The target was UPF0102 protein A3H36_05235, from the Terrabacteria group. Its site combined a helix-and-loop region with a strand near the C-terminus, and the binder was a nanobody.

Target sequence: MPHDRRLFGDAGERAAEHELVRRGMRVLARNARTRYGEIDLICHDGRGFVFVEVKTRRASSFVSALEAVDGLKLTRLTHLAEAWLALHGSRSANWRLAVLALTVSGGRATAELLDVEG

Starting nanobody: QVQLQESGGGLVQAGGSLRLSCAASGTIFSLYHMGWYRQAPGKERELVAGITTGGIKVYADSVKSRFTISRDNAKNTVYLQMNSLKPEDTAVYYCAAPRSGGGSIGYWGQGTQVTVSS

In silico complex, binder last:
Amino acid sequence: MPHDRRLFGDAGERAAEHELVRRGMRVLARNARTRYGEIDLICHDGRGFVFVEVKTRRASSFVSALEAVDGLKLTRLTHLAEAWLALHGSRSANWRLAVLALTVSGGRATAELLDVEG
Amino acid sequence: QVQLQESGGGLVQAGGSLRLSCAASGTIFSLYHMGWYRQAPGKERELVAGITTGGIKVYADSVKSRFTISRDNAKNTVYLQMNSLKPEDTAVYYCAAPRSGGGSIGYWGQGTQVTVSS
Repeated sequence: MPHDRRLFGDAGERAAEHELVRRGMRVLARNARTRYGEIDLICHDGRGFVFVEVKTRRASSFVSALEAVDGLKLTRLTHLAEAWLALHGSRSANWRLAVLALTVSGGRATAELLDVEG
Repeated sequence: QVQLQESGGGLVQAGGSLRLSCAASGTIFSLYHMGWYRQAPGKERELVAGITTGGIKVYADSVKSRFTISRDNAKNTVYLQMNSLKPEDTAVYYCAAPRSGGGSIGYWGQGTQVTVSS
């Protein structure tokens, strides 16, 4: 059934990019594809590459942040990051995975940027 | 009904370490995501670290590499190892257990004070 790729829309992606730039990141790629799949955003924070999944929810608070990371395919995302870096001449660069959890509640939006470790 | 009890807080000099514990009772602990929030005076509660039922760990940028979350399902306990403490880590630390499905945190502990002196 139709489920799946609707974790965020175009407005959510623009909000995510704006938030990451506000946090000092440079957005390098959007909806990047490799043989291991797609990732929402690839950024650089001055210290290294940040591979970001964006999750948008109407629920607020801690629950939204943890539910946003539940079910991540860390092995796939790791392979994706390594493949992207190799293709872009940056195989030995510092990099990390992150989730940007955007929560909309009561006309407000909050953002949490979370480093992910497996 | 889940009850959460934090322990391990206290006064510590900058650069020191503390280990917080959060014991859960009244439910099947392994079915819950668990996390730590903190609240400094005059500030909103913020997520510090979380661990999913599947073992994915997340950290706020301000504590990454210094704090480690872990869980011991046999003891119904989640831990926060806090190393290299700084005065800005001073806060009340709360354990939280999200309820599934909703938009709100299901259970909170009473909190434990951590004070880092310079």

Structures and outcomes alike came from computational prediction, not measurement. Residues are numbered sequentially along each chain, not by an antibody scheme.

At the start, Lys57 and Tyr59 in the binder's CDR2 made backbone-to-backbone hydrogen bonds with target Glu117 and Asp115. Nearby, binder Ile56 and Val58 covered a hydrophobic patch of target Val69, Leu74 and Leu114. CDR1 met target Leu66 and Asp70, while framework and CDR3 residues gathered around target Phe62.

The first design put leucine in place of Arg99, histidine in place of Gly101 and asparagine in place of Ser104. Predicted binding was reduced. These CDR3 positions had made little or no contact, and the variant could not be placed reliably on the target, so the cause was unclear.

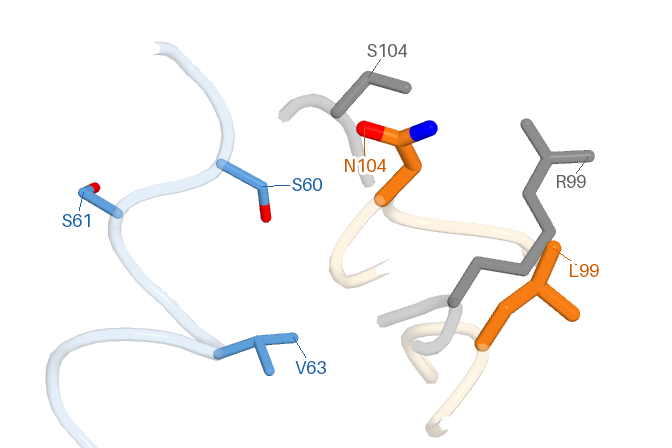
Leucine in place of Arg99 and asparagine in place of Ser104, with old side chains gray, new ones orange, and target Ser60, Ser61 and Val63 blue. The close-ups each come from a single predicted structure, whose polar contacts are dashed; a bond that most other predictions lack is treated as absent in the text.

With tyrosine in place of Ile56 and arginine in place of Gly103, predicted affinity fell sharply from the start. Ile56 had rested against target Val69 and Leu74, while Gly103 in CDR3 had skimmed the loop around target Ser60. Either larger side chain might have crowded the interface, but no dependable complex emerged.

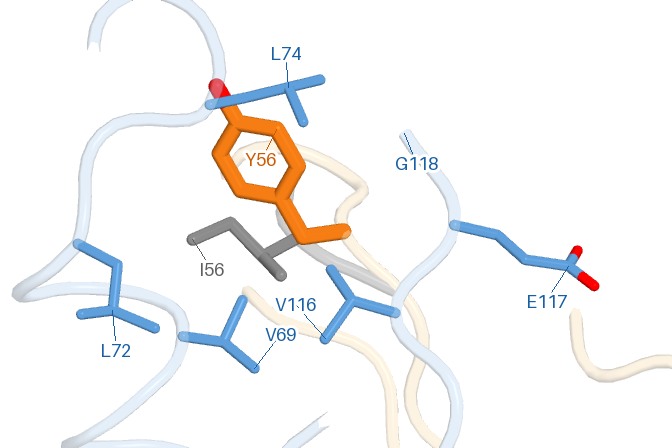
Tyrosine in place of Ile56, near target Val69, Leu72 and Leu74.

Tyrosine in place of Gly35, isoleucine in place of Thr52 and alanine in place of Tyr59 greatly underperformed in silico, leaving the binding geometry uncertain. The first two added bulk where CDR1 and CDR2 had grazed the target. The third removed a ring from a residue lying against target Glu117. Their effects could not be separated.

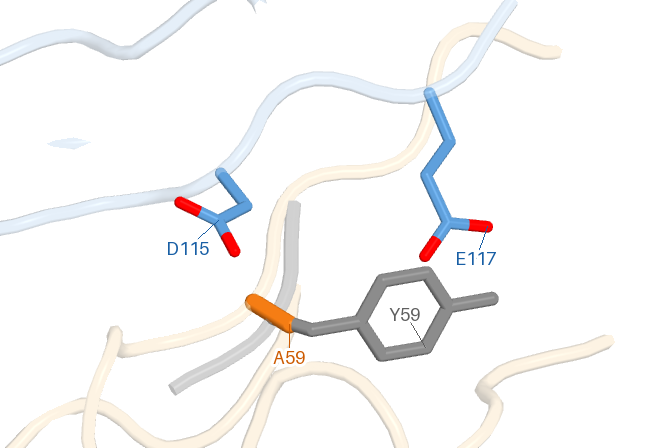
Alanine in place of Tyr59, beside target Asp115 and Glu117.

Isoleucine in place of Val58 was predicted to be harmful. Valine had fitted against target Val69 and Leu114, and one extra methylene group may have disturbed that fit, although no reliable arrangement was available to confirm this.

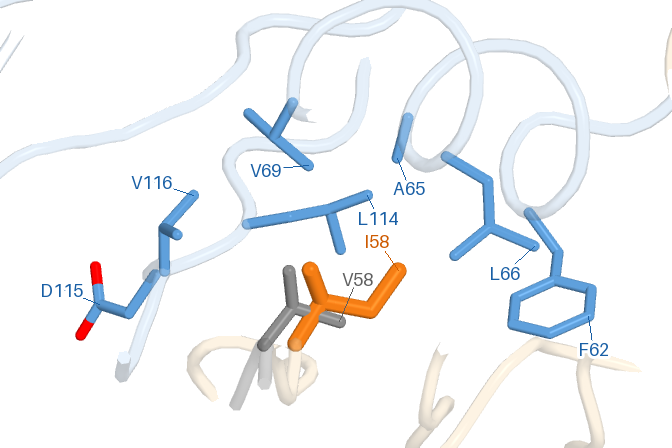
Isoleucine in place of Val58, with target Leu66, Val69 and Leu114.

When isoleucine in place of Val58 came with asparagine in place of Thr52, predicted binding was essentially unchanged. Asn52 leaned on target Leu66, which threonine had only brushed, and Ile58 met target Phe62, Leu66 and Leu114 but not Val69. Asparagine apparently compensated for the isoleucine, yet the starting nanobody remained the current lead.

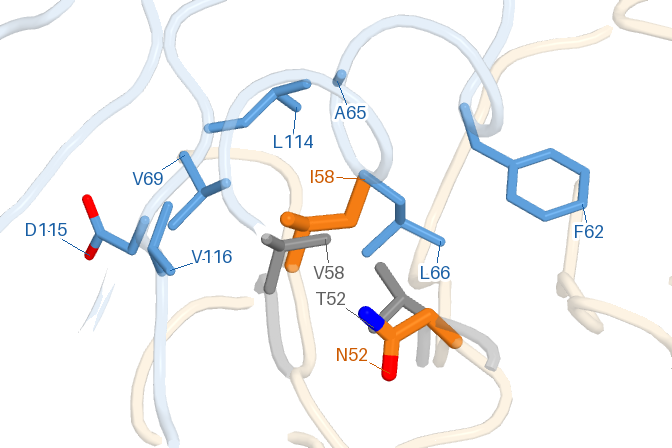
Isoleucine in place of Val58 and asparagine in place of Thr52, near target Phe62, Leu66 and Leu114.

Tyrosine in place of Ile51, together with serine in place of Pro98, improved predicted binding. Position 51 in CDR2 stayed marginal to target Leu66. In CDR3, serine gave up proline's packing against target Phe62 and Val63, while binder His33 gained a hydrogen bond to target Glu67. A more flexible loop may have let the binder resettle, though neither change was tested alone. Both entered the current lead.

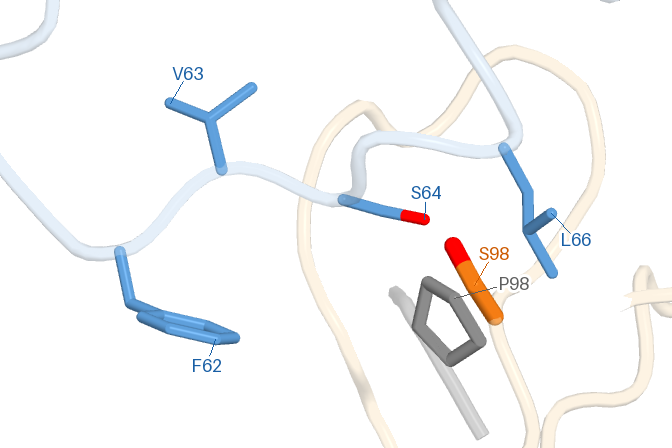
Serine in place of Pro98, with target Phe62, Val63 and Ser64.

Aspartate in place of Ile56 had a negative predicted effect. The residue kept its contact with target Leu74 but lost Val69. A short, charged side chain was probably a poor partner for this hydrophobic patch.

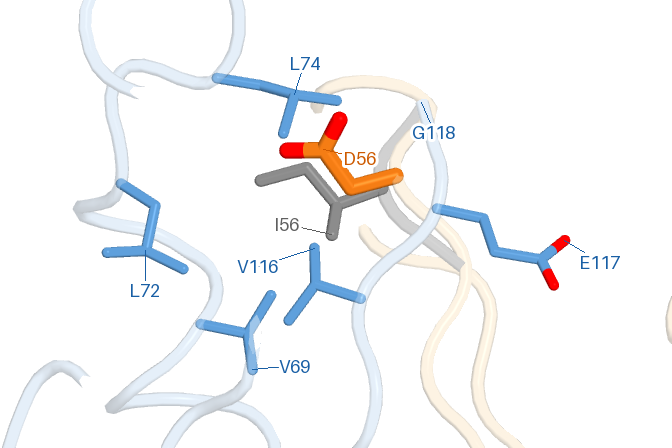
Aspartate in place of Ile56, near target Val69 and Leu74.

The next design carried glutamate in place of Gly50, asparagine in place of Tyr51 and serine in place of Gly103. Predicted affinity fell steeply, and the binder found no convincing position. Gly103 had shared a backbone hydrogen bond with target Ser64, and the two CDR2 residues had lightly touched target Leu66. Charge near that leucine, or lost glycine flexibility, could have been responsible.

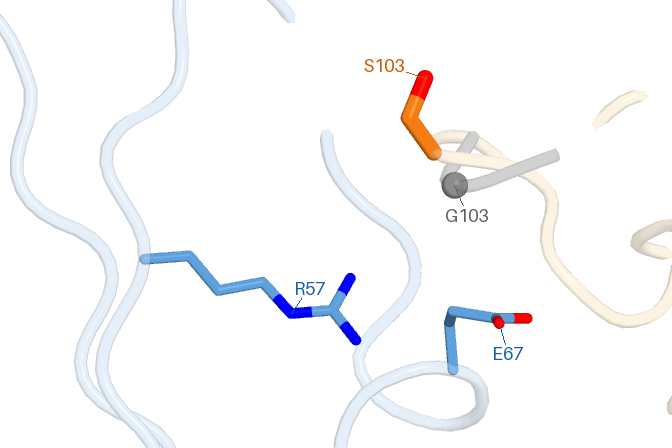
Serine in place of Gly103, with the variant overlaid on the earlier pose and target Arg57 and Glu67 drawn.

Asparagine in place of His33, in CDR1, raised predicted affinity. Histidine had contacted target Leu66, Glu67 and Asp70, hydrogen-bonding to Glu67. The smaller amide retained Leu66 and bonded to Asp70 instead, a natural pairing of donor and carboxylate. The framework seemed to settle closer: binder Tyr37 gained packing and a hydrogen bond with target Leu66, and binder Leu47 reached target Ala65. These gains apparently outweighed losses elsewhere, including binder Ile56's contact with target Val69. The change was carried forward.

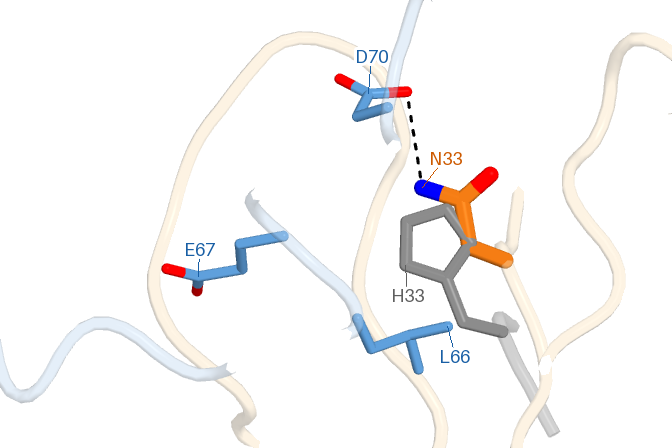
Asparagine in place of His33, beside target Leu66, Glu67 and Asp70.

Phenylalanine in place of Val58 with aspartate in place of Ser100 was predicted to be very harmful. In CDR3, Ser100 had hydrogen-bonded to target Asp70, whereas aspartate set one negative charge near another. Phe58 reached target Leu66 but lost Val116, and binder Tyr37 and Ser98 no longer packed against that leucine. Both repulsion and crowding were plausible causes.

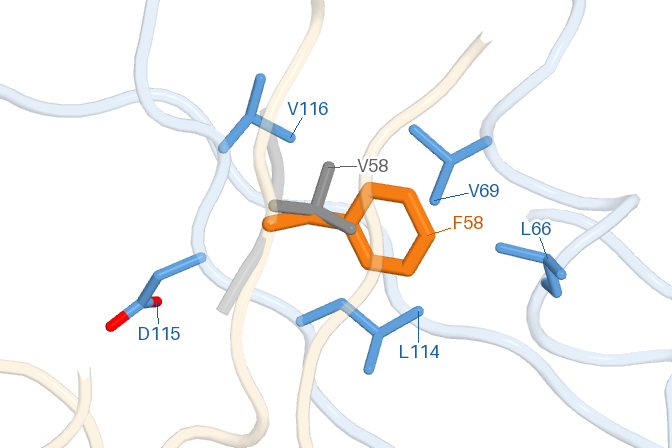
Phenylalanine in place of Val58, among target Leu66, Val69, Leu114 and Val116.

Alanine in place of Ile105 was predicted to be harmless. By now this CDR3 residue only grazed target Glu67, so losing the contact presumably cost little. The current lead was retained.

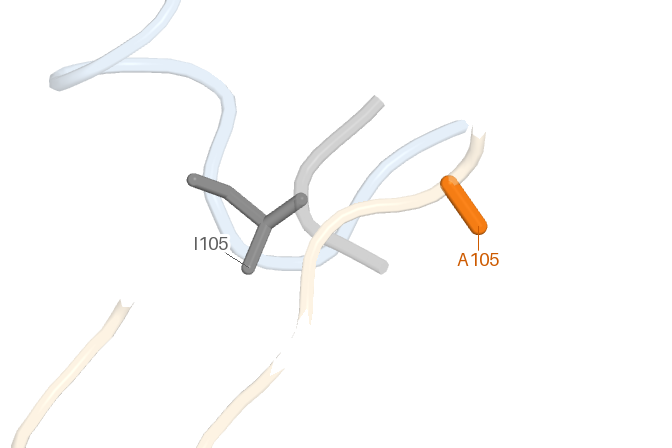
Alanine in place of Ile105, with the old binder overlaid on the new pose and no target residue near enough to draw.

Isoleucine in place of Gly101 reduced predicted binding. Glycine's backbone had hydrogen-bonded to target Asp70, but isoleucine made no consistent contact. Its branched side chain may have disfavored the loop shape needed for that bond, and new packing elsewhere did not compensate.

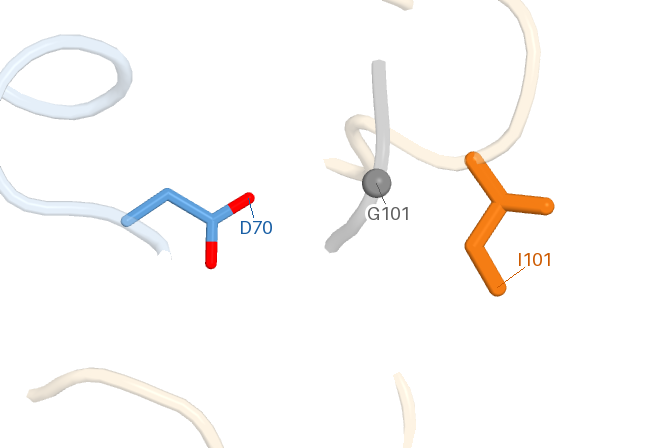
Isoleucine in place of Gly101, with target Asp70.

A design with tyrosine in place of Ile56 and threonine in place of Ser98 underperformed in silico. Tyr56 kept target Leu74 and added hydrogen bonds to the target backbone at Val69 and Leu72. Thr98 kept target Leu66 and added Val63 and Glu67. These gains did not explain the outcome, but binder Val58 lost its packing against target Leu114, which may have mattered more.

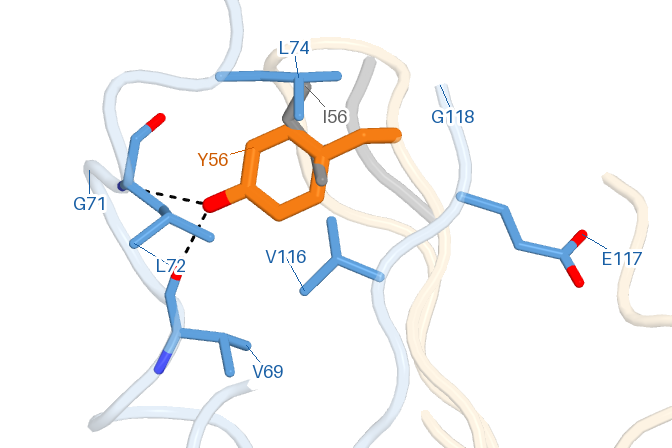
Tyrosine in place of Ile56, near target Val69, Gly71, Leu72 and Leu74.

Leucine in place of Val58, isoleucine in place of Tyr59 and tyrosine in place of Gly101 had a strongly negative predicted effect. Both CDR2 positions kept their partners, including the backbone bond to target Asp115. However, binder positions 100 and 101 both lost their hydrogen bonds to target Asp70. This suggested a disturbed CDR3, without isolating the tyrosine as the cause.

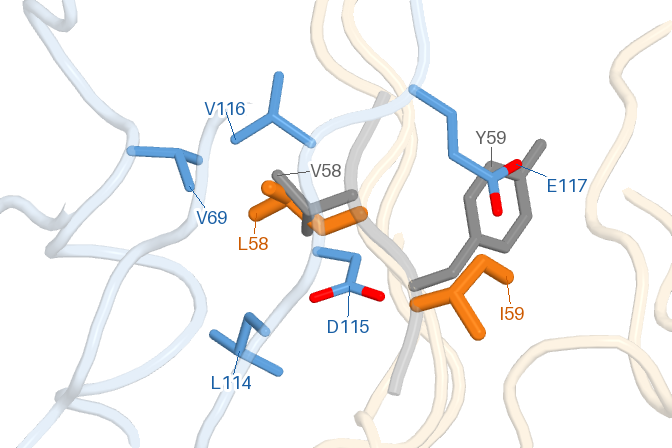
Leucine in place of Val58 and isoleucine in place of Tyr59, with target Val69 and Leu114 through Glu117.

Lysine in place of Gly101 left predicted binding about the same. The backbone bond to target Asp70 survived, suggesting that this bond mattered more than glycine itself. The change was not kept.

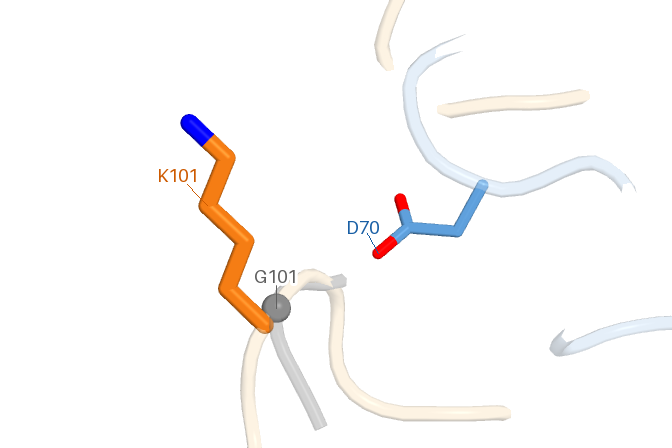
Lysine in place of Gly101, with target Asp70.

With isoleucine in place of Tyr51, alanine in place of Ser104 and threonine in place of Ile105, the design outperformed the current lead in silico. Position 51, restored to its original residue, had no steady contact before or after. In CDR3, Ala104 still skimmed target Ser61 and Glu67, and Thr105 brushed target Val63 as well as Glu67. Binder Ile56 gained packing against target Leu72, but the altered residues' own contacts offered little explanation. All three changes were kept.

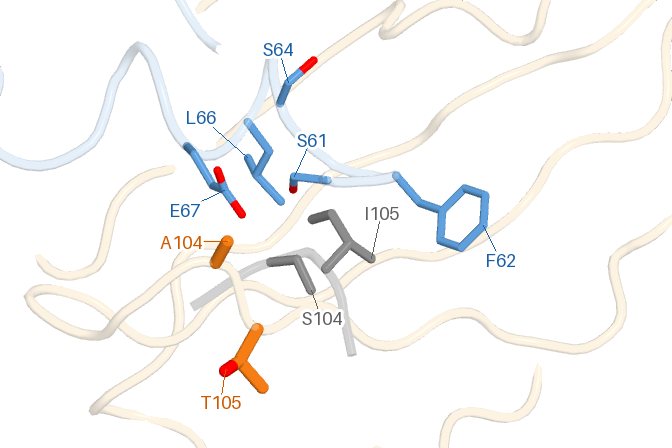
Alanine in place of Ser104 and threonine in place of Ile105, near target Ser61, Ser64 and Glu67.

This was the best design overall, with predicted binding greatly improved over the start and a confidently modelled interface. It differed from the starting nanobody in carrying Asn33, Ser98, Ala104 and Thr105.

Final sequence: QVQLQESGGGLVQAGGSLRLSCAASGTIFSLYNMGWYRQAPGKERELVAGITTGGIKVYADSVKSRFTISRDNAKNTVYLQMNSLKPEDTAVYYCAASRSGGGATGYWGQGTQVTVSS

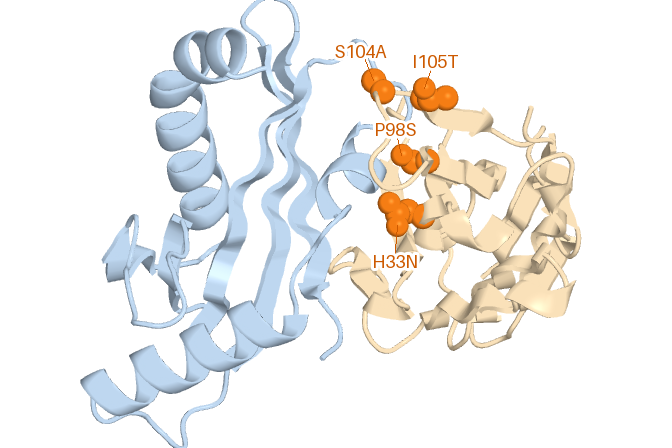
The whole final complex, with the target pale blue, the binder pale orange and side chains that differ from the start as orange spheres.

The predictions favored a binder that paired its backbone at positions 57 and 59 with target Glu117 and Asp115, supported by a salt bridge from binder Lys64 to that aspartate. Alongside, they favored aliphatic side chains: Val58 against target Val69, Leu114 and Val116, and Ile56 against target Leu72 and Leu74. Framework Tyr37, Leu47 and Trp108 covered the hydrophobic target residues from Phe62 to Leu66. Around target Leu66 and Asp70, the preferred binder residues were small and neutral, with Ser98 touching the leucine and Asn33, Ser100 and the backbone at 101 hydrogen-bonding to the aspartate.

The predictions disfavored aspartate at binder position 56 and changes that broke the bonds to target Asp70. Negative charge at binder position 100 and tyrosine at 56 were also suspect, though tested only alongside other changes, and no design with a residue larger than valine at 58 improved predicted binding.